The surface that this nanobody covered on an acetyltransferase from Burkholderiales was made mostly of β-strands and their neighbouring loops. It offered hydrophobic side chains to pack against, charged groups to pair with, and backbone open to hydrogen bonding.

The target sequence was: MLARHTLIDYDREMALVAVYKERAPARDGEFSEAEHMIGVSRYIANPDLTSCEFSLVVDDKFNGQGLGSRLMLSIMDVARHKGLSEIDGLALVNNASILKLIKNLGFQIQTCAEGPDFKLCRKTL

The starting nanobody was: EVQLVESGGGLVQAGGSLRLSCVASGIGASLDVMAWYRQPPGNERDWVATIAFSNIKYADSVKGRFTVSRDNAKNTLYLQMNSLEPEDTATYYCWDFLGRIWGQGTLVTVSS

Predicted starting complex, target first:
């Protein structure tokens, strides 16, 4: 499993993407390589430049490998370095490990209408 | 900026089928985490289904009748709706989780 970071826009946005590269035998005896996105965290600074909105999602098949922690801590570090005082957003929480992570980071968590596994999360930085 | 455009809605009799399309365009468009919602006339928007990477979940009211798929080469998310019922009448929206962008919606009317 290979993880990467990708920057979209330094001024107001940042995204971190984790990928998994799979090698498998091809029909003709060669190996093929496919890249699969398995996690992403992203923030967008609000116009007031004191808060931001984040998104967090991790593929359920890759839970328990510290991916959520790496994605979330990195985006929070960037937000702190930008001087933001509040972060709130939406996380796909489809297992106890992701839920425990978000709680341990000090977020307030609410259910939301976007779906049964999506949670609204808010924290002062 | 990402844009989402739904199409494929229309009038169909109960028991019929429709396939909705949601075409994503713009710089950074991605179909990795997407959802379908619907808004019945005079009511709040309801969740229909979510596709996140390789996982798909459906609302109980549509499970077994609706199928989500995507074609990354065309940047298109699909909703195949079978065995339609009058209660499925609604404007259907696609939603991009990462960009927080809604489409404009496509109306589905199911007559009895």
């Amino acid at each position: 499993m290979l993880a990467r970071h990708t920057l979209i826009d330094y001024d107001r946005e940042m995204a971190l993407v984790a990928v998994y590269k799979e090698r498998a035998p091809a029909r003709d005896g060669e190996f093929s390589e496919a890249e699969h996105m398995i996690g992403v965290s992203r923030y967008i600074a609000n116009p007031d430049l004191t808060s931001c909105e984040f998104s967090l999602v991790v593929d359920d098949k890759f839970n328990g490998q510290g991916l959520g922690s790496r994605l979330m801590l990195s985006i929070m570090d960037v937000a702190r370095h930008k001087g933001l005082s509040e972060i709130d957003g939406l996380a796909l929480v489809n297992n106890a490990s992701i839920l425990k992570l978000i709680k341990n980071l000090g977020f307030q968590i609410q259910t939301c209408a976007e779906g049964p596994d999506f949670k609204l999360c808010r924290k002062t930085l | 900026e990402v844009q989402l455009v739904e199409s494929g809605g229309g009038l169909v009799q109960a028991g019929g089928s429709l396939r909705l399309s949601c075409v994503a365009s713009g710089i950074g468009a991605s179909l990795d985490v997407m959802a379908w919602y619907r808004q019945p006339p005079g009511n709040e928007r309801d969740w229909v289904a979510t596709i996140a990477f390789s996982n798909i979940k459906y609302a109980d009211s549509v499970k077994g009748r609706f199928t989500v798929s995507r074609d990354n080469a065309k940047n298109t998310l699909y909703l195949q709706m079978n065995s339609l019922e009058p209660e499925d009448t609604a404007t259907y929206y696609c939603w991009d989780f990462l960009g927080r962008i809604w489409g404009q919606g496509t109306l589905v009317t199911v007559s009895s």

All structures and binding effects here were computed rather than measured, and may be mistaken. Numbering runs sequentially along each chain, not by an antibody scheme, and mutations always refer to the binder.

Trial 1 changed leucine 98 to lysine in CDR3 and was predicted to weaken binding. Leu98 had rested on target Val40, its backbone hydrogen-bonded to target Arg42. The variant could not be placed reliably, but a positive charge plausibly suited neither neighbour.

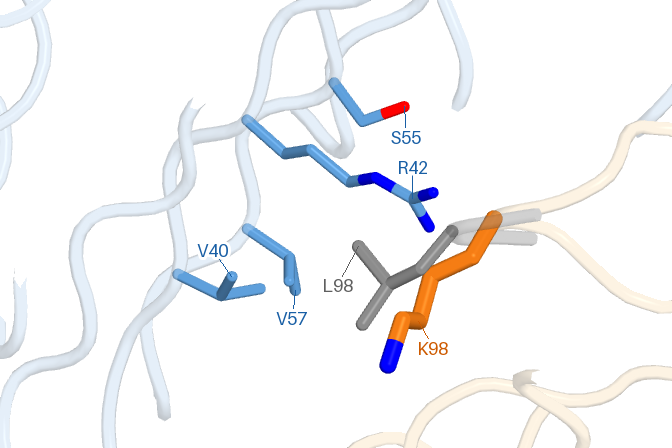
Leucine 98 to lysine near target Val40 and Arg42, with the old side chain gray, the new one orange and target residues blue. Here and below, any dashes link polar atoms that lie close in one sampled model; only those that persist from model to model count as bonds in the text.

Trial 2, phenylalanine 97 to valine in CDR3, was predicted to diminish binding. The ring had lain across target Ser55, Leu56, Val57, Leu90 and Phe118. No dependable complex emerged; valine was probably too short to span that patch.

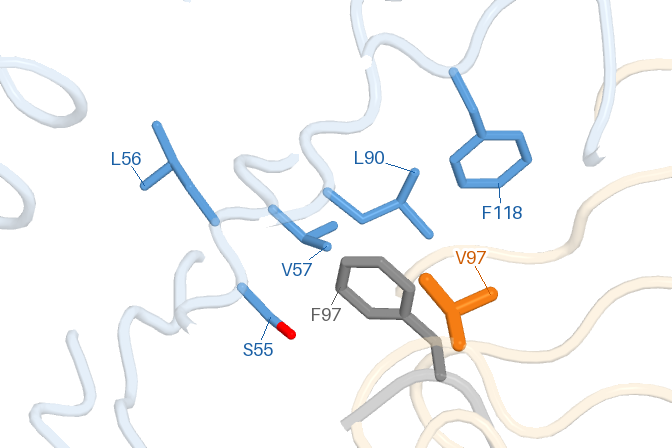
Phenylalanine 97 to valine, with target Val57, Leu90 and Phe118.

In trial 3, tryptophan 95 to lysine made the nanobody less likely to bind, by the model. This CDR3 tryptophan had packed against target Leu90, Glu114 and Phe118. Lysine could in principle pair with the glutamate, but its placement was uncertain, and it lacked the indole's broad face.

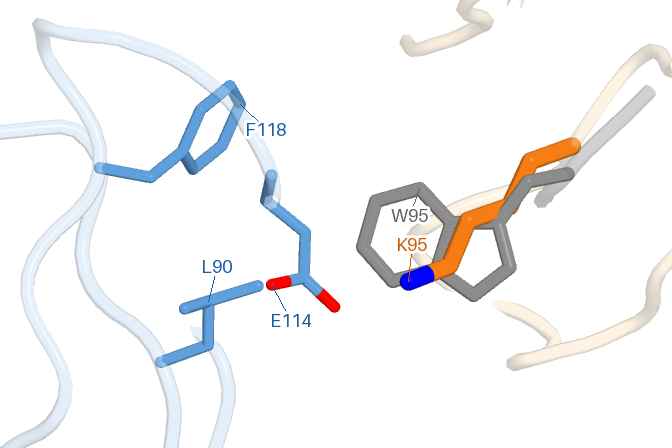
Tryptophan 95 to lysine, with target Leu90, Glu114 and Phe118.

Trial 4 changed tryptophan 95 to serine, and the variant was predicted to bind more weakly. Its geometry was unresolved, though so small a side chain presumably left target Leu90 and Phe118 poorly covered.

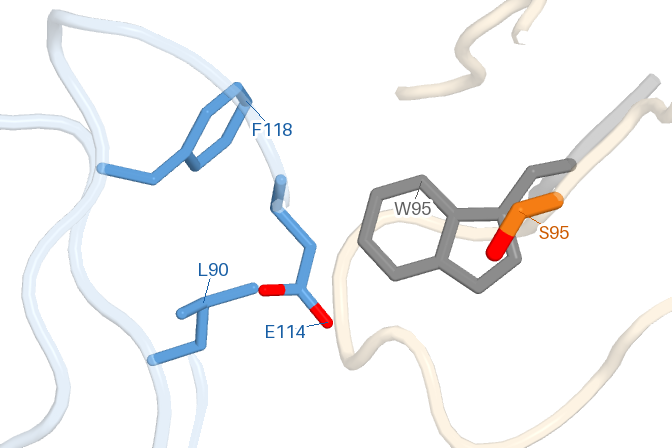
Tryptophan 95 to serine, beside target Leu90, Glu114 and Phe118.

Trial 5 combined serine 54 to tryptophan in CDR2 with glycine 99 to isoleucine in CDR3, leaving predicted binding about unchanged. Ser54 had grazed target Asp59 and Lys61, whereas tryptophan lay against target His36 and Lys61. Position 99 only brushed target Arg42 either way. The added packing brought no evident benefit, and the starting design remained the running best.

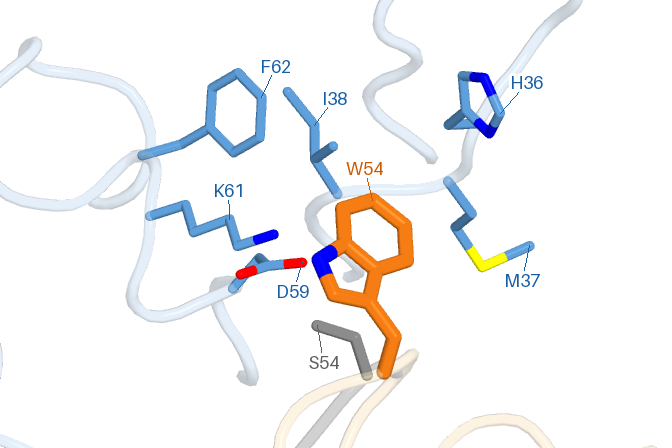
Serine 54 to tryptophan, with target His36, Asp59 and Lys61.

Trial 6 paired phenylalanine 53 to tyrosine in CDR2 with arginine 100 to glutamine in CDR3 and was predicted to weaken binding. Phe53 had covered target Met37 through Gly39 and Val57 through Asp59. Arg100 had formed a salt bridge with target Glu53 and hydrogen bonds to the target's Ser55 and Phe54 backbone. Neutral glutamine could not keep a salt bridge, but the variant's structure was uncertain and either mutation might have contributed.

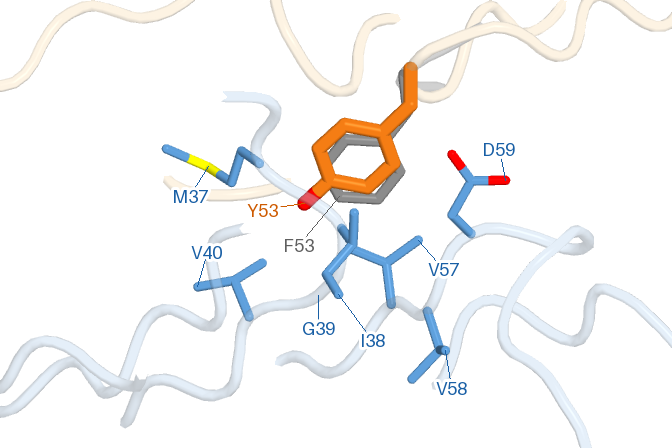
Phenylalanine 53 to tyrosine, with target Met37, Val57 and Asp59.

Trial 7, aspartate 32 to phenylalanine in CDR1 with phenylalanine 53 to arginine, was predicted to diminish binding. Both original residues had touched target Met37. Arginine may have been unwelcome on this largely nonpolar patch, although the model settled on no clear arrangement and neither mutation was tried alone.

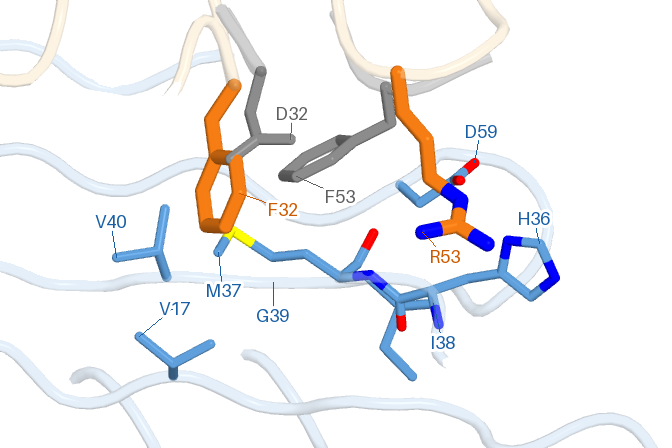
Aspartate 32 to phenylalanine and phenylalanine 53 to arginine, overlaid on the earlier design's pose near target Met37 and Asp59.

Trial 8 changed phenylalanine 97 to tyrosine, and this variant was predicted to bind more tightly. The ring kept most of its packing, and the residue gained hydrogen bonds to the backbone of target Leu56 and Leu90. The added hydroxyl probably satisfied polar groups within an otherwise hydrophobic site. Although binder Asn55 lost its hydrogen bond to target Asp59, this design became the running best.

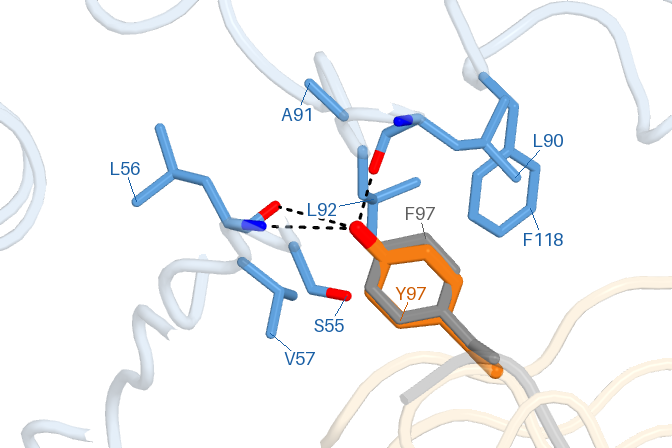
Phenylalanine 97 to tyrosine, with target Leu56, Leu90 and Phe118.

Trial 9, tyrosine 97 to isoleucine, was predicted to weaken binding greatly. The new contacts could not be established, but isoleucine had neither the ring nor the hydroxyl. Like valine earlier, it suggested that hydrophobicity alone was insufficient here.

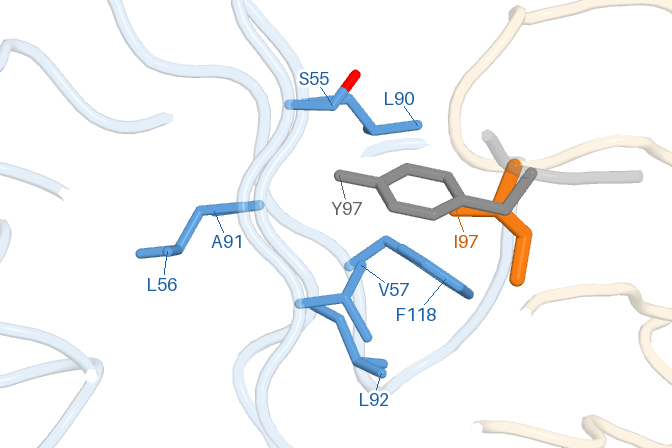
Tyrosine 97 to isoleucine, with target Leu56, Leu90 and Phe118.

In trial 10, valine 33 to methionine in CDR1 made the nanobody far less likely to bind, by the model. Val33 had sat against target Val57. The longer chain may have crowded this spot, though no trustworthy structure was available to show it.

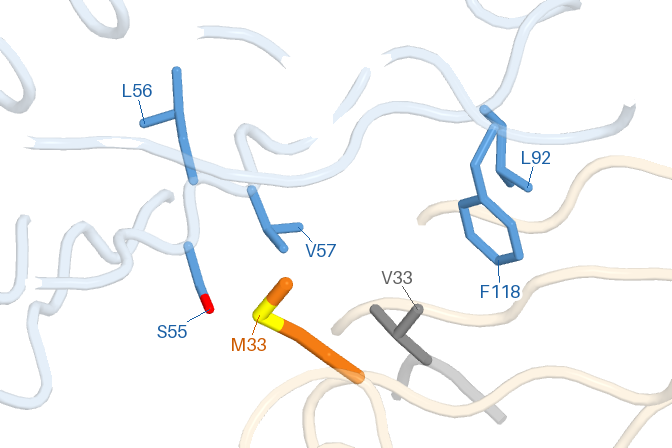
Valine 33 to methionine, with target Val57, Leu92 and Phe118.

Trial 11 changed phenylalanine 53 to tyrosine alone and was predicted to diminish binding. The ring kept target Val57 and Asp59 but lost Met37, Ile38 and Val58. Unlike at position 97, the hydroxyl gained no hydrogen bond to the target, and it may have displaced the ring.

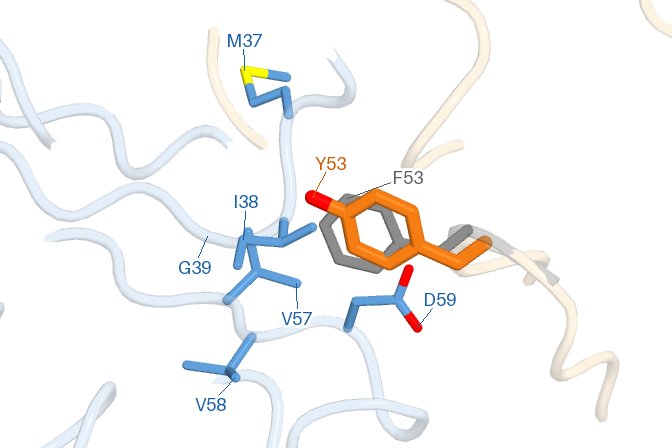
Phenylalanine 53 to tyrosine, beside target Met37, Ile38 and Val58.

Trial 12 combined valine 33 to tryptophan with arginine 100 to tyrosine, and the variant was predicted to bind much more weakly. It had no well-defined position on the target. Excess bulk near target Val57 and loss of the charge facing target Glu53 were both plausible causes.

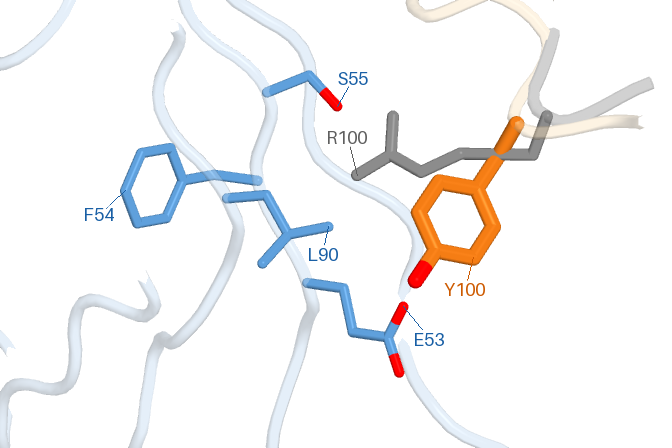
Arginine 100 to tyrosine, with target Glu53, Phe54 and Ser55.

Trial 13, valine 33 to proline, was predicted to diminish binding sharply. Whether contact with target Val57 survived was unclear. Proline is compact, so bulk could hardly explain every loss at this position; its constrained backbone and missing amide hydrogen may have distorted CDR1.

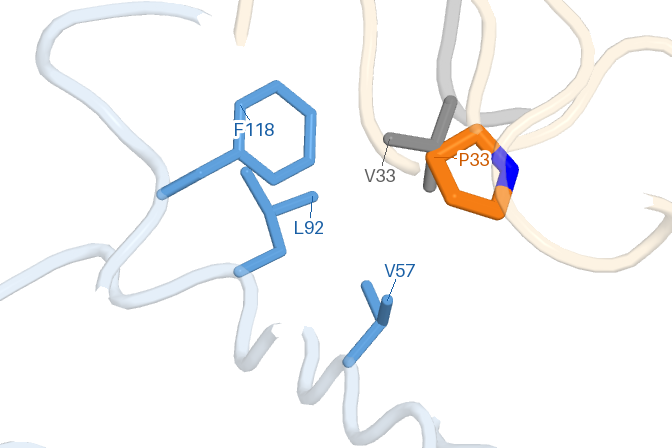
Valine 33 to proline, with target Val57, Leu92 and Phe118.

Trial 14 changed alanine 52 to tyrosine in CDR2 and was predicted to boost binding. Alanine had scarcely reached target Leu92. Tyrosine packed against target Val57, Asp60, Leu92 and Asn94 and hydrogen-bonded to Asp60, apparently filling unused space while finding a polar partner. Nearby, binder Ser54 gained a hydrogen bond to target Asp59. Tyr52 joined Tyr97 in the running best.

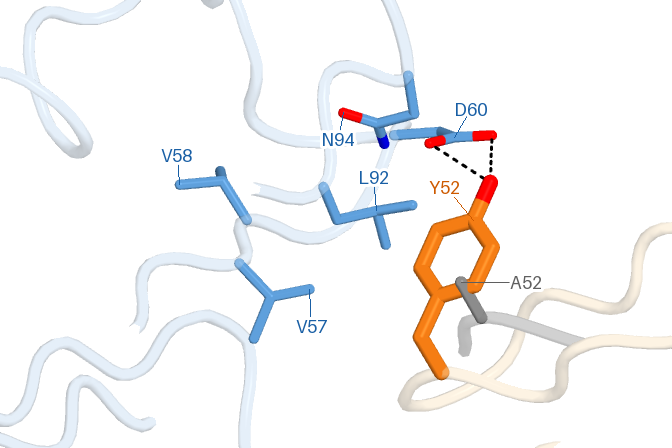
Alanine 52 to tyrosine, with target Val57, Asp60, Leu92 and Asn94.

Trial 15 made two CDR2 mutations, threonine 50 to leucine and serine 54 to arginine, and was predicted to strengthen binding. Leucine kept threonine's contact with target Phe118 and also reached target Leu92. Arginine traded the hydrogen bond to target Asp59 for a salt bridge with target Glu22, plus packing and a hydrogen bond with target His36. Either the hydrophobic fit or the polar contacts could have helped, and both mutations were carried forward.

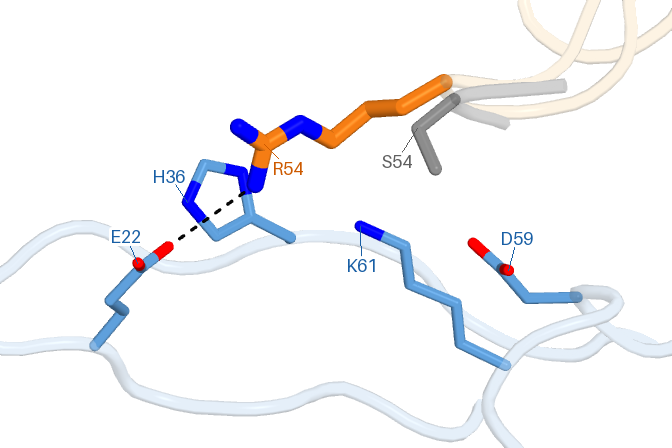
Serine 54 to arginine, with target Glu22, His36 and Asp59.

In trial 16, phenylalanine 53 to leucine with leucine 98 to phenylalanine made the nanobody more likely to bind, by the model. Leu53 retained target Met37, Ile38, Val57 and Asp59 but gave up Gly39, Val40 and Val58. Phe98 kept the backbone hydrogen bond to target Arg42 and extended its packing from target Val40 to Arg42 and Ser55. The larger residue may have compensated for the smaller, but their effects were not separated. Both entered the running best.

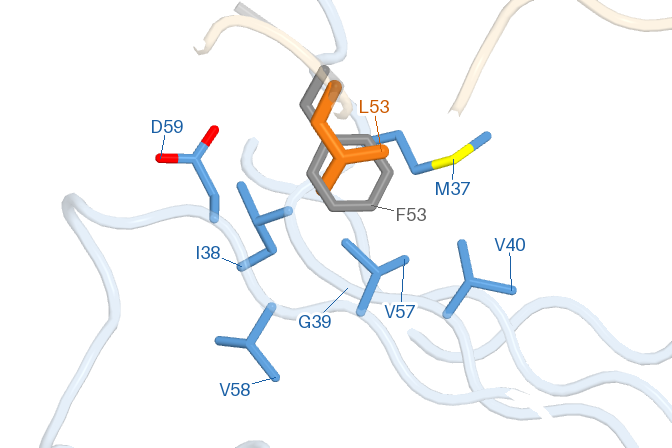
Phenylalanine 53 to leucine, with target Met37, Ile38, Val57 and Asp59.

Trial 17, tryptophan 95 to methionine, was predicted to weaken binding greatly. Where the indole had met target Leu90, Glu114 and Phe118, methionine made no lasting contact. Together with lysine and serine, it pointed to a need for a broad, rigid ring.

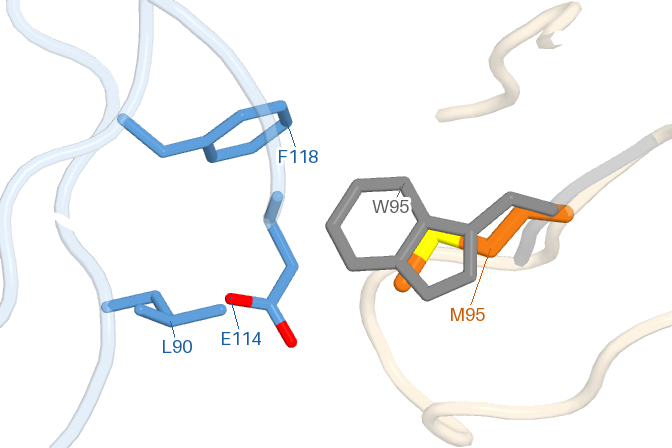
Tryptophan 95 to methionine, with target Leu90, Glu114 and Phe118.

The best design overall came from trial 16. It carried Leu50, Tyr52, Leu53, Arg54, Tyr97 and Phe98, and was predicted to bind far more tightly than the starting nanobody.

Its sequence was: EVQLVESGGGLVQAGGSLRLSCVASGIGASLDVMAWYRQPPGNERDWVALIYLRNIKYADSVKGRFTVSRDNAKNTLYLQMNSLEPEDTATYYCWDYFGRIWGQGTLVTVSS

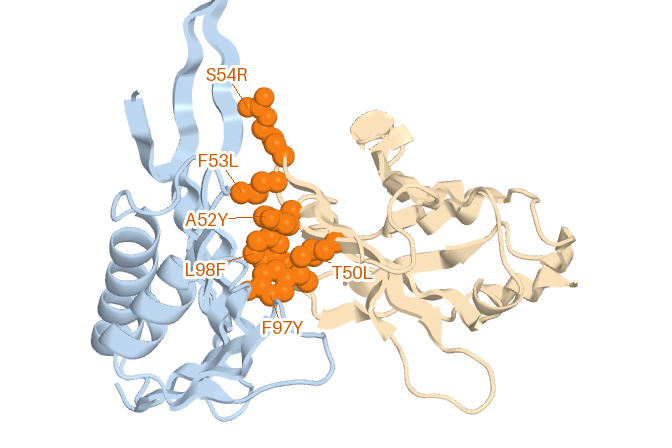
The final complex, with the target pale blue, the binder pale orange and the side chains that differ from the start as orange spheres.

Against this target, the predictions favored an aromatic CDR3: Trp95 over target Leu90 and Phe118, Tyr97 hydrogen-bonded to the target's strand backbone, and Phe98 along target Val40 and Arg42. Beside them, binder Arg100 supplied a positive charge for target Glu53, though it was only ever replaced alongside another mutation.

In CDR1 they favored keeping Val33. In CDR2 they favored Tyr52 reaching target Asp60, nonpolar side chains at positions 50 and 53, and Arg54 against target His36. The support for Leu50 with Arg54, and for Leu53 with Phe98, applied only to the pairs, and the contacts from Leu50 to target Leu92 and from Arg54 to target Glu22 did not persist in the final model. The changes they disfavored were removing the ring at binder position 95 or 97, putting methionine or proline at 33, adding a hydroxyl to a ring at 53, and placing lysine at 98.